Side-chain requirements of a nanobody interface with a HEPN domain-containing protein

The nanobody covered a helical surface of a HEPN domain-containing protein from Candidatus Woesearchaeota archaeon, where two stretches distant in sequence presented aliphatic side chains among charged and polar ones. All structures and binding outcomes described here were computational predictions, and none came from an assay.

Target sequence: MNWDELLNKGIVRKTFPDKLLADSLIQESAKKLRTIRKIAIDSDSAGMIIVELYEALREICEAIAINKGFKIYTHEAITCFIKEILGEDLISAKFDRYRKIRNGADYYGESPEIGETQKASLEIPRLINDLEKYLR

Starting nanobody (VHH) sequence: EVQLQESGGGLVQAGGSLRLSCAASGRTFGIYIMGWFRQAPGKEREFVAEILVNIGLTYYADSVKGRFTISRDNAKNTVYLQMNSLKPEDTAVYYCAALDIGGGLVEYWGQGTQVTVSS

Structure prediction before any mutation:
């Protein structure tokens, strides 16, 4: 489903930009990154950590959308926003991959391997760093 | 690879003011957050204030809101903590911290600077 179809179906809505909401999301994301840094990755923590890393990235993407005057109601639609509105094909593909990994861990009780969470702990902060230009 | 240097600590009377500085050097391009923590004798280290250095968004501990202001000078890779209306309870070693996200998720700490507030 492309961006125009998402708008037509109400999955995304044009809104007034909301700086206070965007700033709150950015602060929640930053808090997650600082907190995750303190937690050792092992077989017990890996699932929780990758979910929280994903949420930190998702919060940045949603803050960007809100500052551009869009309210996005599904995580799948955020993939489309990154690709079609931001023009970030590689970031969009990585976001979508982590969204699916998060869904597996959260909804189906699937445990990521420790190595997968270790990779995410390097990659997701880099994605957030690359997206920072859209927050300025 | 990042070094943090605090300055500006000292002795001040209650009600007075101090300004702390933290200069970052080295590979600073990925620094996302800079902030201040403090540790009083016999207590755990506690959060004071932080700033997202490129965005300018700030956050404060409740105990310092309205009295302390964090700010930045990105040209100098420096953050400042303006401390007003100081109380004896503010006496602590103040540590600068930075979170780098360009190379993963890496945290750096300074050596600390003593702030002493006398009655």
């Amino acid at each position: 489903m492309n961006w125009d179809e998402l708008l037509n179906k109400g999955i995304v809505r044009k809104t007034f930009p909301d700086k206070l909401l965007a700033d709150s999301l950015i602060q929640e994301s930053a808090k997650k990154l600082r907190t995750i840094r303190k937690i050792a990755i092992d077989s017990d923590s890996a699932g929780m950590i990758i979910v929280e890393l994903y949420e930190a990235l998702r919060e940045i993407c949603e803050a960007i959308a809100i500052n551009k005057g869009f309210k996005i109601y599904t995580h799948e639609a955020i993939t489309c926003f990154i690709k079609e509105i931001l023009g970030e094909d590689l970031i969009s593909a990585k976001f979508d991959r982590y969204r699916k990994i998060r869904n597996g861990a959260d909804y189906y009780g699937e445990s990521p391997e420790i190595g997968e969470t270790q990779k995410a702990s390097l990659e997701i902060p880099r994605l957030i760093n690359d997206l920072e230009k859209y927050l300025r | 690879e990042v070094q943090l240097q605090e300055s500006g600590g000292g002795l001040v009377q209650a009600g007075g003011s101090l300004r702390l500085s933290c200069a970052a050097s080295g590979r600073t391009f990925g620094i996302y957050i800079m902030g201040w923590f403090r540790q009083a004798p016999g207590k755990e280290r506690e959060f004071v204030a932080e700033i997202l250095v490129n965005i300018g968004l700030t956050y404060y501990a409740d105990s310092v809101k309205g009295r302390f202001t964090i700010s930045r000078d990105n040209a100098k890779n420096t953050v400042y903590l303006q401390m007003n209306s100081l109380k004896p309870e503010d006496t602590a070693v103040y540590y600068c911290a930075a979170l780098d996200i360009g190379g993963g998720l890496v945290e750096y700490w300074g050596q600390g600077t003593q702030v002493t507030v006398s009655s």

Residues were numbered sequentially along each chain, without an antibody numbering scheme. The binder's CDR1 lay against target A30, L33 and E132. Its CDR2 spanned target D23, I26, Q27, A30, E132 and L135 and formed a salt bridge with R34, while CDR3 covered target L33, I36, R37, P125, I128 and N129. Each mutant was made from, and compared with, the best design so far, termed the parent.

1. L57R replaced a CDR2 leucine that rested on target D23, I26 and Q27. The mutant's predicted affinity was far lower than the parent's. Arginine formed a salt bridge with target D23 but gave up I26 and Q27 and approached the positively charged target K19. Lost packing and repulsion probably outweighed the new ion pair.

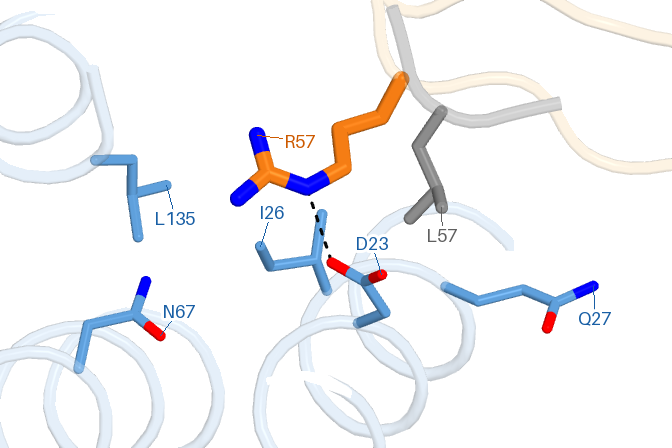
L57R is shown with target D23, I26, Q27 and L135, with the old side chain gray, the new one orange and the target residues blue. The close-ups each come from a single predicted structure, whose polar contacts are dashed; a bond that most other predictions lack is treated as absent in the text.

2. I55H+I101W altered a CDR2 isoleucine touching target E132 and L135 and a CDR3 isoleucine touching target P125, I128 and N129. Given these mutations, binding was expected to be greatly diminished. The binder could not be placed reliably. Aromatic rings may have fitted these sites poorly, but neither mutation could be blamed individually.

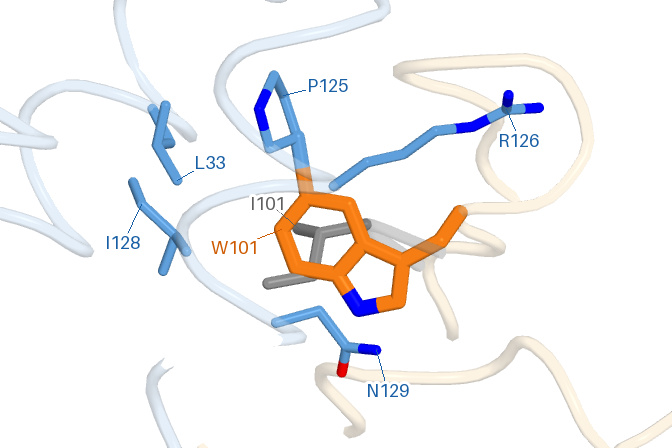
I101W is shown with target L33, P125, R126, I128 and N129.

3. I101V shortened the CDR3 isoleucine that lay on target P125, I128 and N129. Of parent and mutant, the better predicted binder was the parent. Valine kept P125 and N129 but no longer reached I128. Although binder Y32 picked up that contact, it apparently did not compensate for the missing carbon.

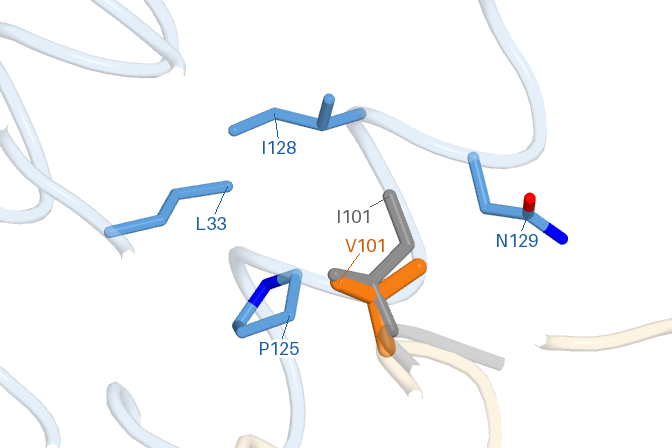
I101V is shown with target L33, P125, I128 and N129.

4. Y32R+L105V changed a CDR1 tyrosine contacting target L33 and E132, and a CDR3 leucine that nestled among target L33, I36, R37 and P125 with a backbone hydrogen bond to R37. Computed affinity was much lower than for the parent. No dependable bound arrangement emerged. Either mutation could have thinned the hydrophobic packing around target L33.

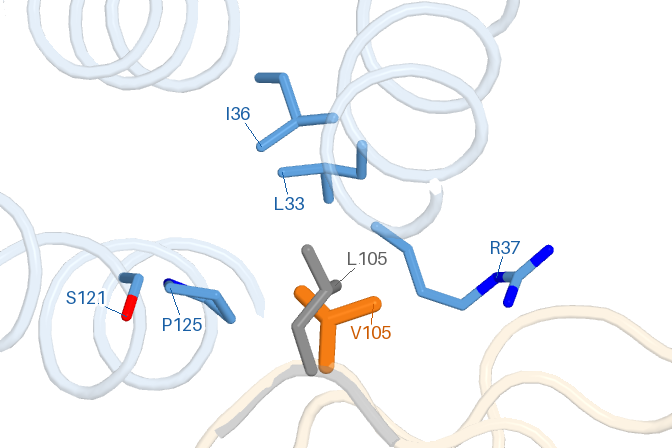
L105V is shown with target L33, I36, R37 and P125.

5. L52S+Y59W exchanged two CDR2 residues, a leucine against target A30 and a tyrosine that grazed target Q27. With this pair, modelled binding was sharply diminished. Serine made no persistent contact, whereas tryptophan lay on Q27 and A30, and binder Y32 gained target A30 and I128. Added contacts thus did not ensure improvement, and the cost may have come from losing leucine or accommodating tryptophan.

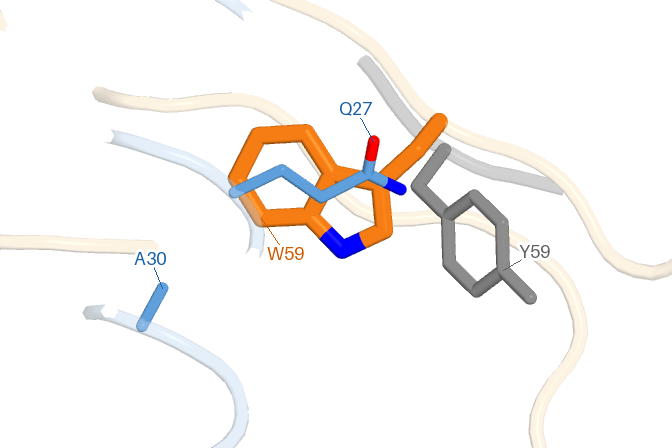
Y59W is shown with target Q27 and A30.

6. G104I+L105N replaced adjacent CDR3 residues, a glycine skimming target S121, L122 and P125 and the leucine seated among target L33, I36, R37 and P125. Of the two designs, the parent was predicted to bind far better. The mutant's placement was uncertain. Asparagine plausibly suited the largely nonpolar site poorly, although isoleucine could also have crowded the loop.

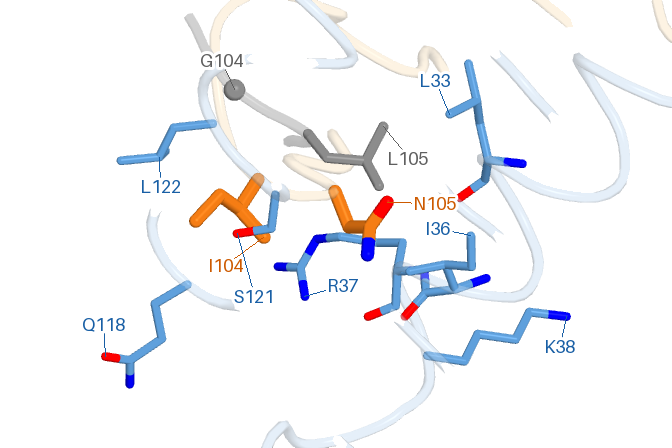
G104I+L105N is overlaid on the parent's pose beside target L33, I36, R37, S121 and L122.

7. Y59F+I101Q removed the hydroxyl from the CDR2 tyrosine near target Q27 and put an amide where the CDR3 isoleucine met target P125, I128 and N129. Predicted affinity fell far below the parent's. The complex was too uncertain for contacts to be assigned. A polar group in the isoleucine's site was a likely liability, though its effect was not isolated.

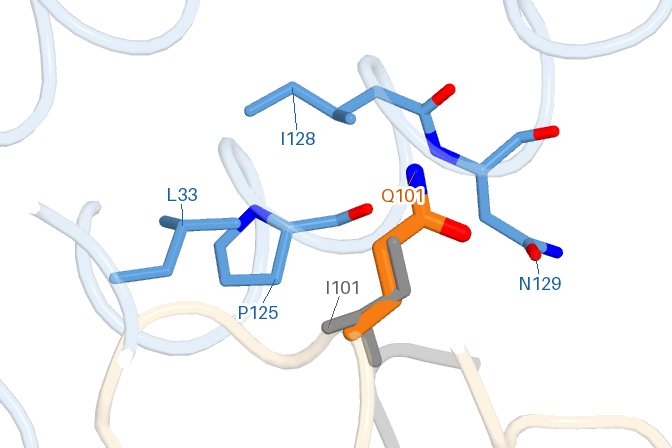
I101Q is overlaid on the parent's pose beside target L33, P125, I128 and N129.

8. I55M+G102I changed the CDR2 isoleucine on target E132 and L135 and a CDR3 glycine that brushed target R126 and N129. Given both mutations, binding was expected to be diminished. Methionine retained E132 and L135 and added target I26, while the new isoleucine met N129 and made a backbone hydrogen bond to R126. These gains did not explain the decline.

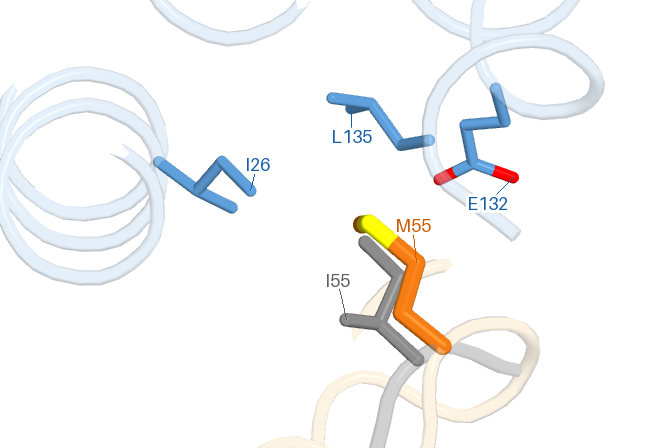
I55M is shown with target I26, E132 and L135.

9. Y59M substituted the CDR2 tyrosine that made only glancing contact with target Q27. Between parent and mutant, the better predicted binder was the mutant. Methionine settled against Q27, probably because its flexible chain followed the helix surface more closely than a rigid ring could. Y59M was carried forward.

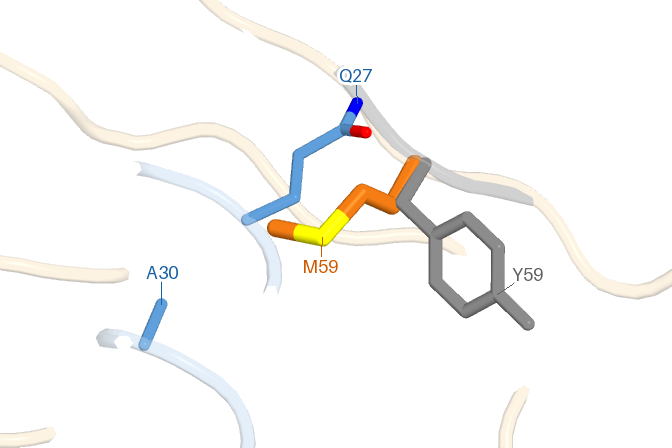
Y59M is shown with target Q27 and A30.

10. G104S+L105Q introduced polar side chains at the CDR3 glycine bordering target S121, L122 and P125 and the leucine engaging target L33, I36, R37 and P125. Modelled affinity was far lower than that of the new parent. No reliable complex was obtained. As with valine and asparagine, loss of the leucine's hydrophobic fit was a plausible cause, but a second mutation again prevented attribution.

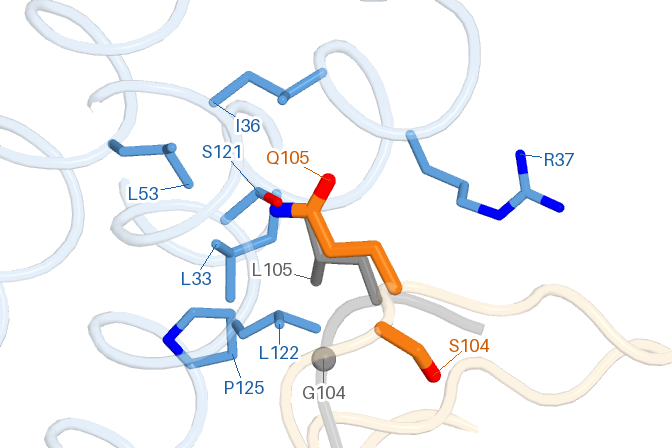
G104S+L105Q is overlaid on the parent's pose beside target L33, I36, R37, L122 and P125.

11. I101V, now in the Y59M background, trimmed the CDR3 side chain contacting target P125, I128 and N129. With this mutation, computed binding was diminished. Valine again lost I128, and binder L52 left target A30, although binder G102 gained a backbone hydrogen bond to target R126. The agreement between backgrounds suggested that reaching I128 mattered.

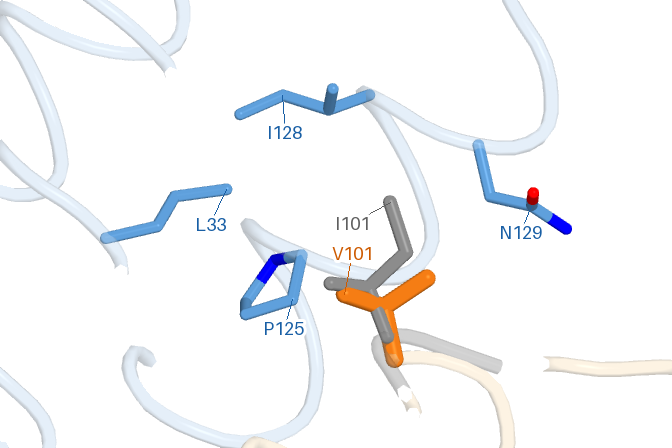
I101V is shown beside target L33, P125, I128 and N129.

12. G104E placed an acidic side chain on the CDR3 glycine that lightly touched target S121, L122 and P125. Of the two, the parent was the better predicted binder. Glutamate leaned on L122 and binder G103 gained a backbone hydrogen bond to target R126, but binder L105 lost target L33. The loop may have shifted to accommodate glutamate at its neighbour's expense.

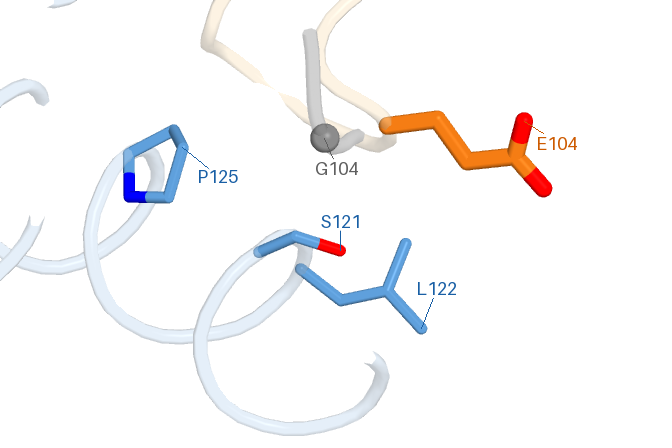
G104E is shown with target S121, L122 and P125.

13. L99V+G104N altered a CDR3 leucine lying on target L33 and the glycine beside target S121, L122 and P125. Relative to the parent, predicted affinity was much lower. Valine only grazed target R37, and asparagine only brushed target L122 and R126. Binder I101 and L105 gained target R126 and L122, respectively, while binder Y32, I33 and N54 lost packing. This suggested an unfavourable shift across the interface, attributable to either mutation or both.

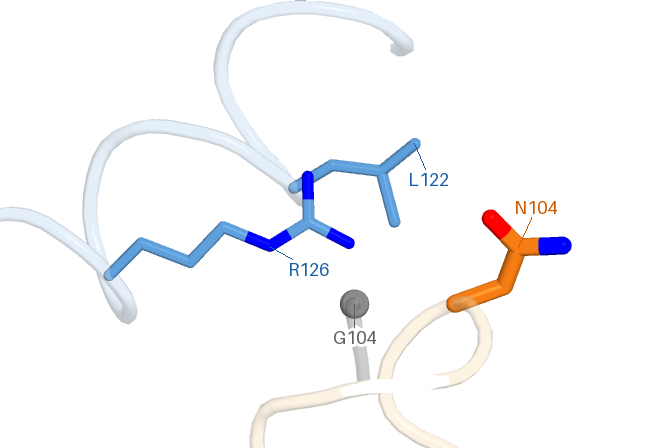
G104N is shown with target L122 and R126, with the parent overlaid on the mutant's pose.

14. G102S added a small polar side chain to the CDR3 glycine at the edge of target R126 and N129. Given this mutation, binding was expected to be improved. Serine's contacts remained marginal, but binder framework residue F37 now met target R34. Local contacts did not explain the gain, which may have reflected a change in loop conformation. G102S was retained alongside Y59M.

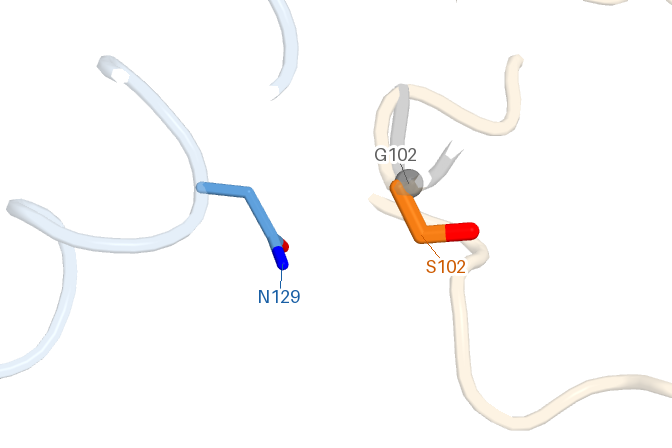
G102S is shown with target N129.

15. G103A added a methyl group to the next CDR3 glycine, which skirted target L122 and R126. Neither parent nor mutant was clearly the better predicted binder. Alanine touched the same residues just as lightly, so the methyl appeared to be tolerated without contributing. The parent was kept.

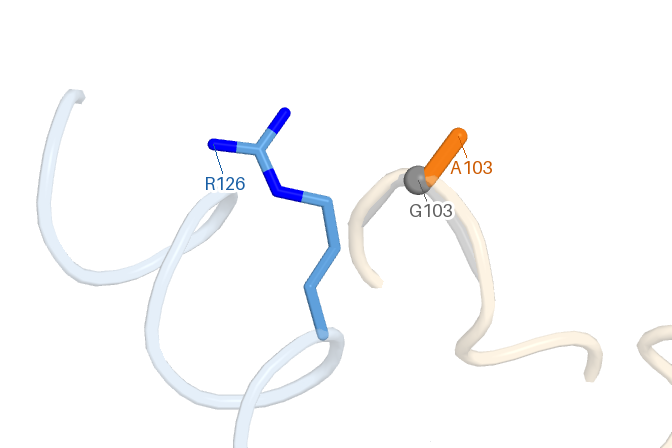
G103A is shown with target R126.

16. G30R+E107D changed a CDR1 glycine with no stable target contact and shortened a CDR3 glutamate lying against target R37. Predicted affinity was higher than the parent's. Aspartate kept that contact and added a salt bridge to R37, while binder R30 remained unengaged. Binder L99 also gained target R37, and binder L105 lost target L33. A better-placed carboxylate was a plausible explanation, but neither mutation was tested alone. Both were carried forward.

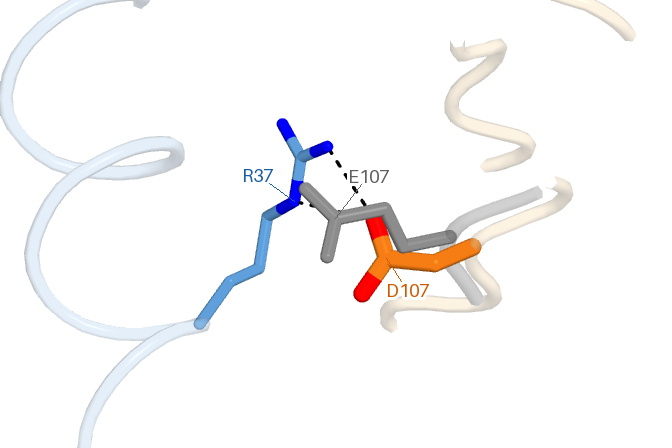
E107D is shown with target R37.

17. S102H put an imidazole ring in place of the hydroxyl of the CDR3 serine that grazed target R126 and N129. With this mutation, expected binding was greatly diminished. The binder had no well-defined position on the target. The ring may have disturbed the loop, but no contacts were available to confirm this.

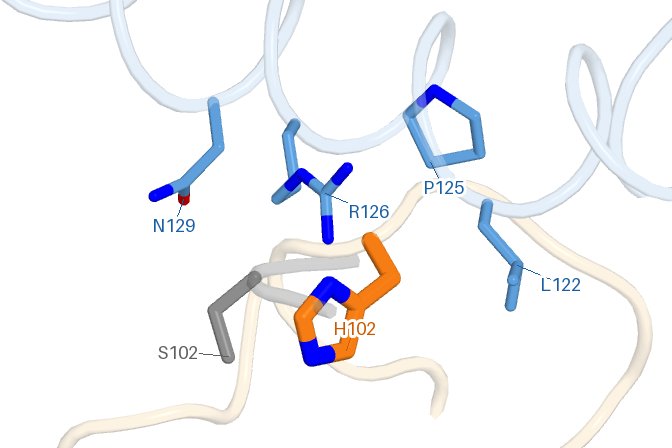
S102H is overlaid on the parent's pose beside target L122, P125, R126 and N129.

18. S102T added a methyl branch to the same serine beside target R126 and N129. Of parent and mutant, the parent was by far the better predicted binder. Again the complex could not be modelled with confidence. Branching may have strained the loop, although the larger, branched isoleucine had still allowed a defined complex in another background, so the severity remained unexplained.

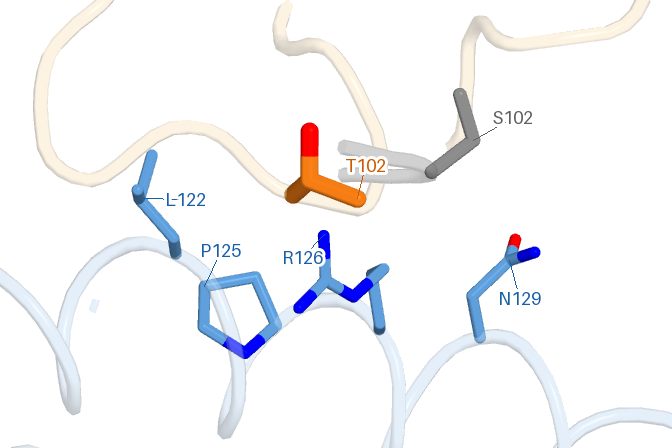
S102T is overlaid on the parent's pose beside target L122, P125, R126 and N129.

The best design overall was mutant 16, which carried G30R+Y59M+G102S+E107D relative to the starting nanobody. It was predicted to bind far better than the start, and its interface was modelled with confidence.

Final sequence: EVQLQESGGGLVQAGGSLRLSCAASGRTFRIYIMGWFRQAPGKEREFVAEILVNIGLTMYADSVKGRFTISRDNAKNTVYLQMNSLKPEDTAVYYCAALDISGGLVDYWGQGTQVTVSS

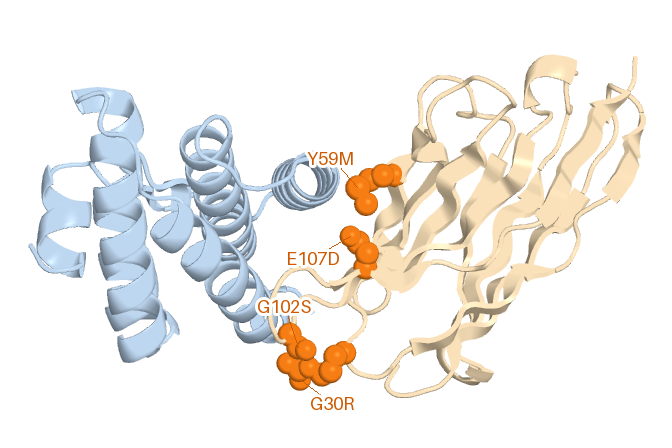
The final complex is shown with the target pale blue, the binder pale orange and the side chains that differ from the start as orange spheres.

Taken together, the predictions favoured aliphatic side chains fitted closely to the target helices. Binder position 101 was best served by isoleucine, long enough to reach target I128 as well as P125 and N129. Leucine was favoured at 57, across target D23, I26 and Q27, and methionine at 59, which finally lay on target Q27 and A30. Leucine at 105, against target I36, R37 and P125, also appeared important, although it was replaced only in double mutants.

Around this packing, the favoured design met the target's arginines with acidic residues: binder E50 paired with target R34 and R37, and binder D107 with R37. Binder N54 and the T58 backbone hydrogen-bonded to target E132 and Q27, respectively, and framework F37 and F47 lay against target R34. Of these binder positions, only 107 was varied.

In the CDR3 loop, the predictions favoured small residues, namely serine at 102, glycine or alanine at 103, and glycine at 104. They argued against arginine at 57 near target K19, against shortening the main aliphatic contacts or making them polar, and against enlarging position 102 beyond serine or 104 beyond glycine, even where doing so added contacts.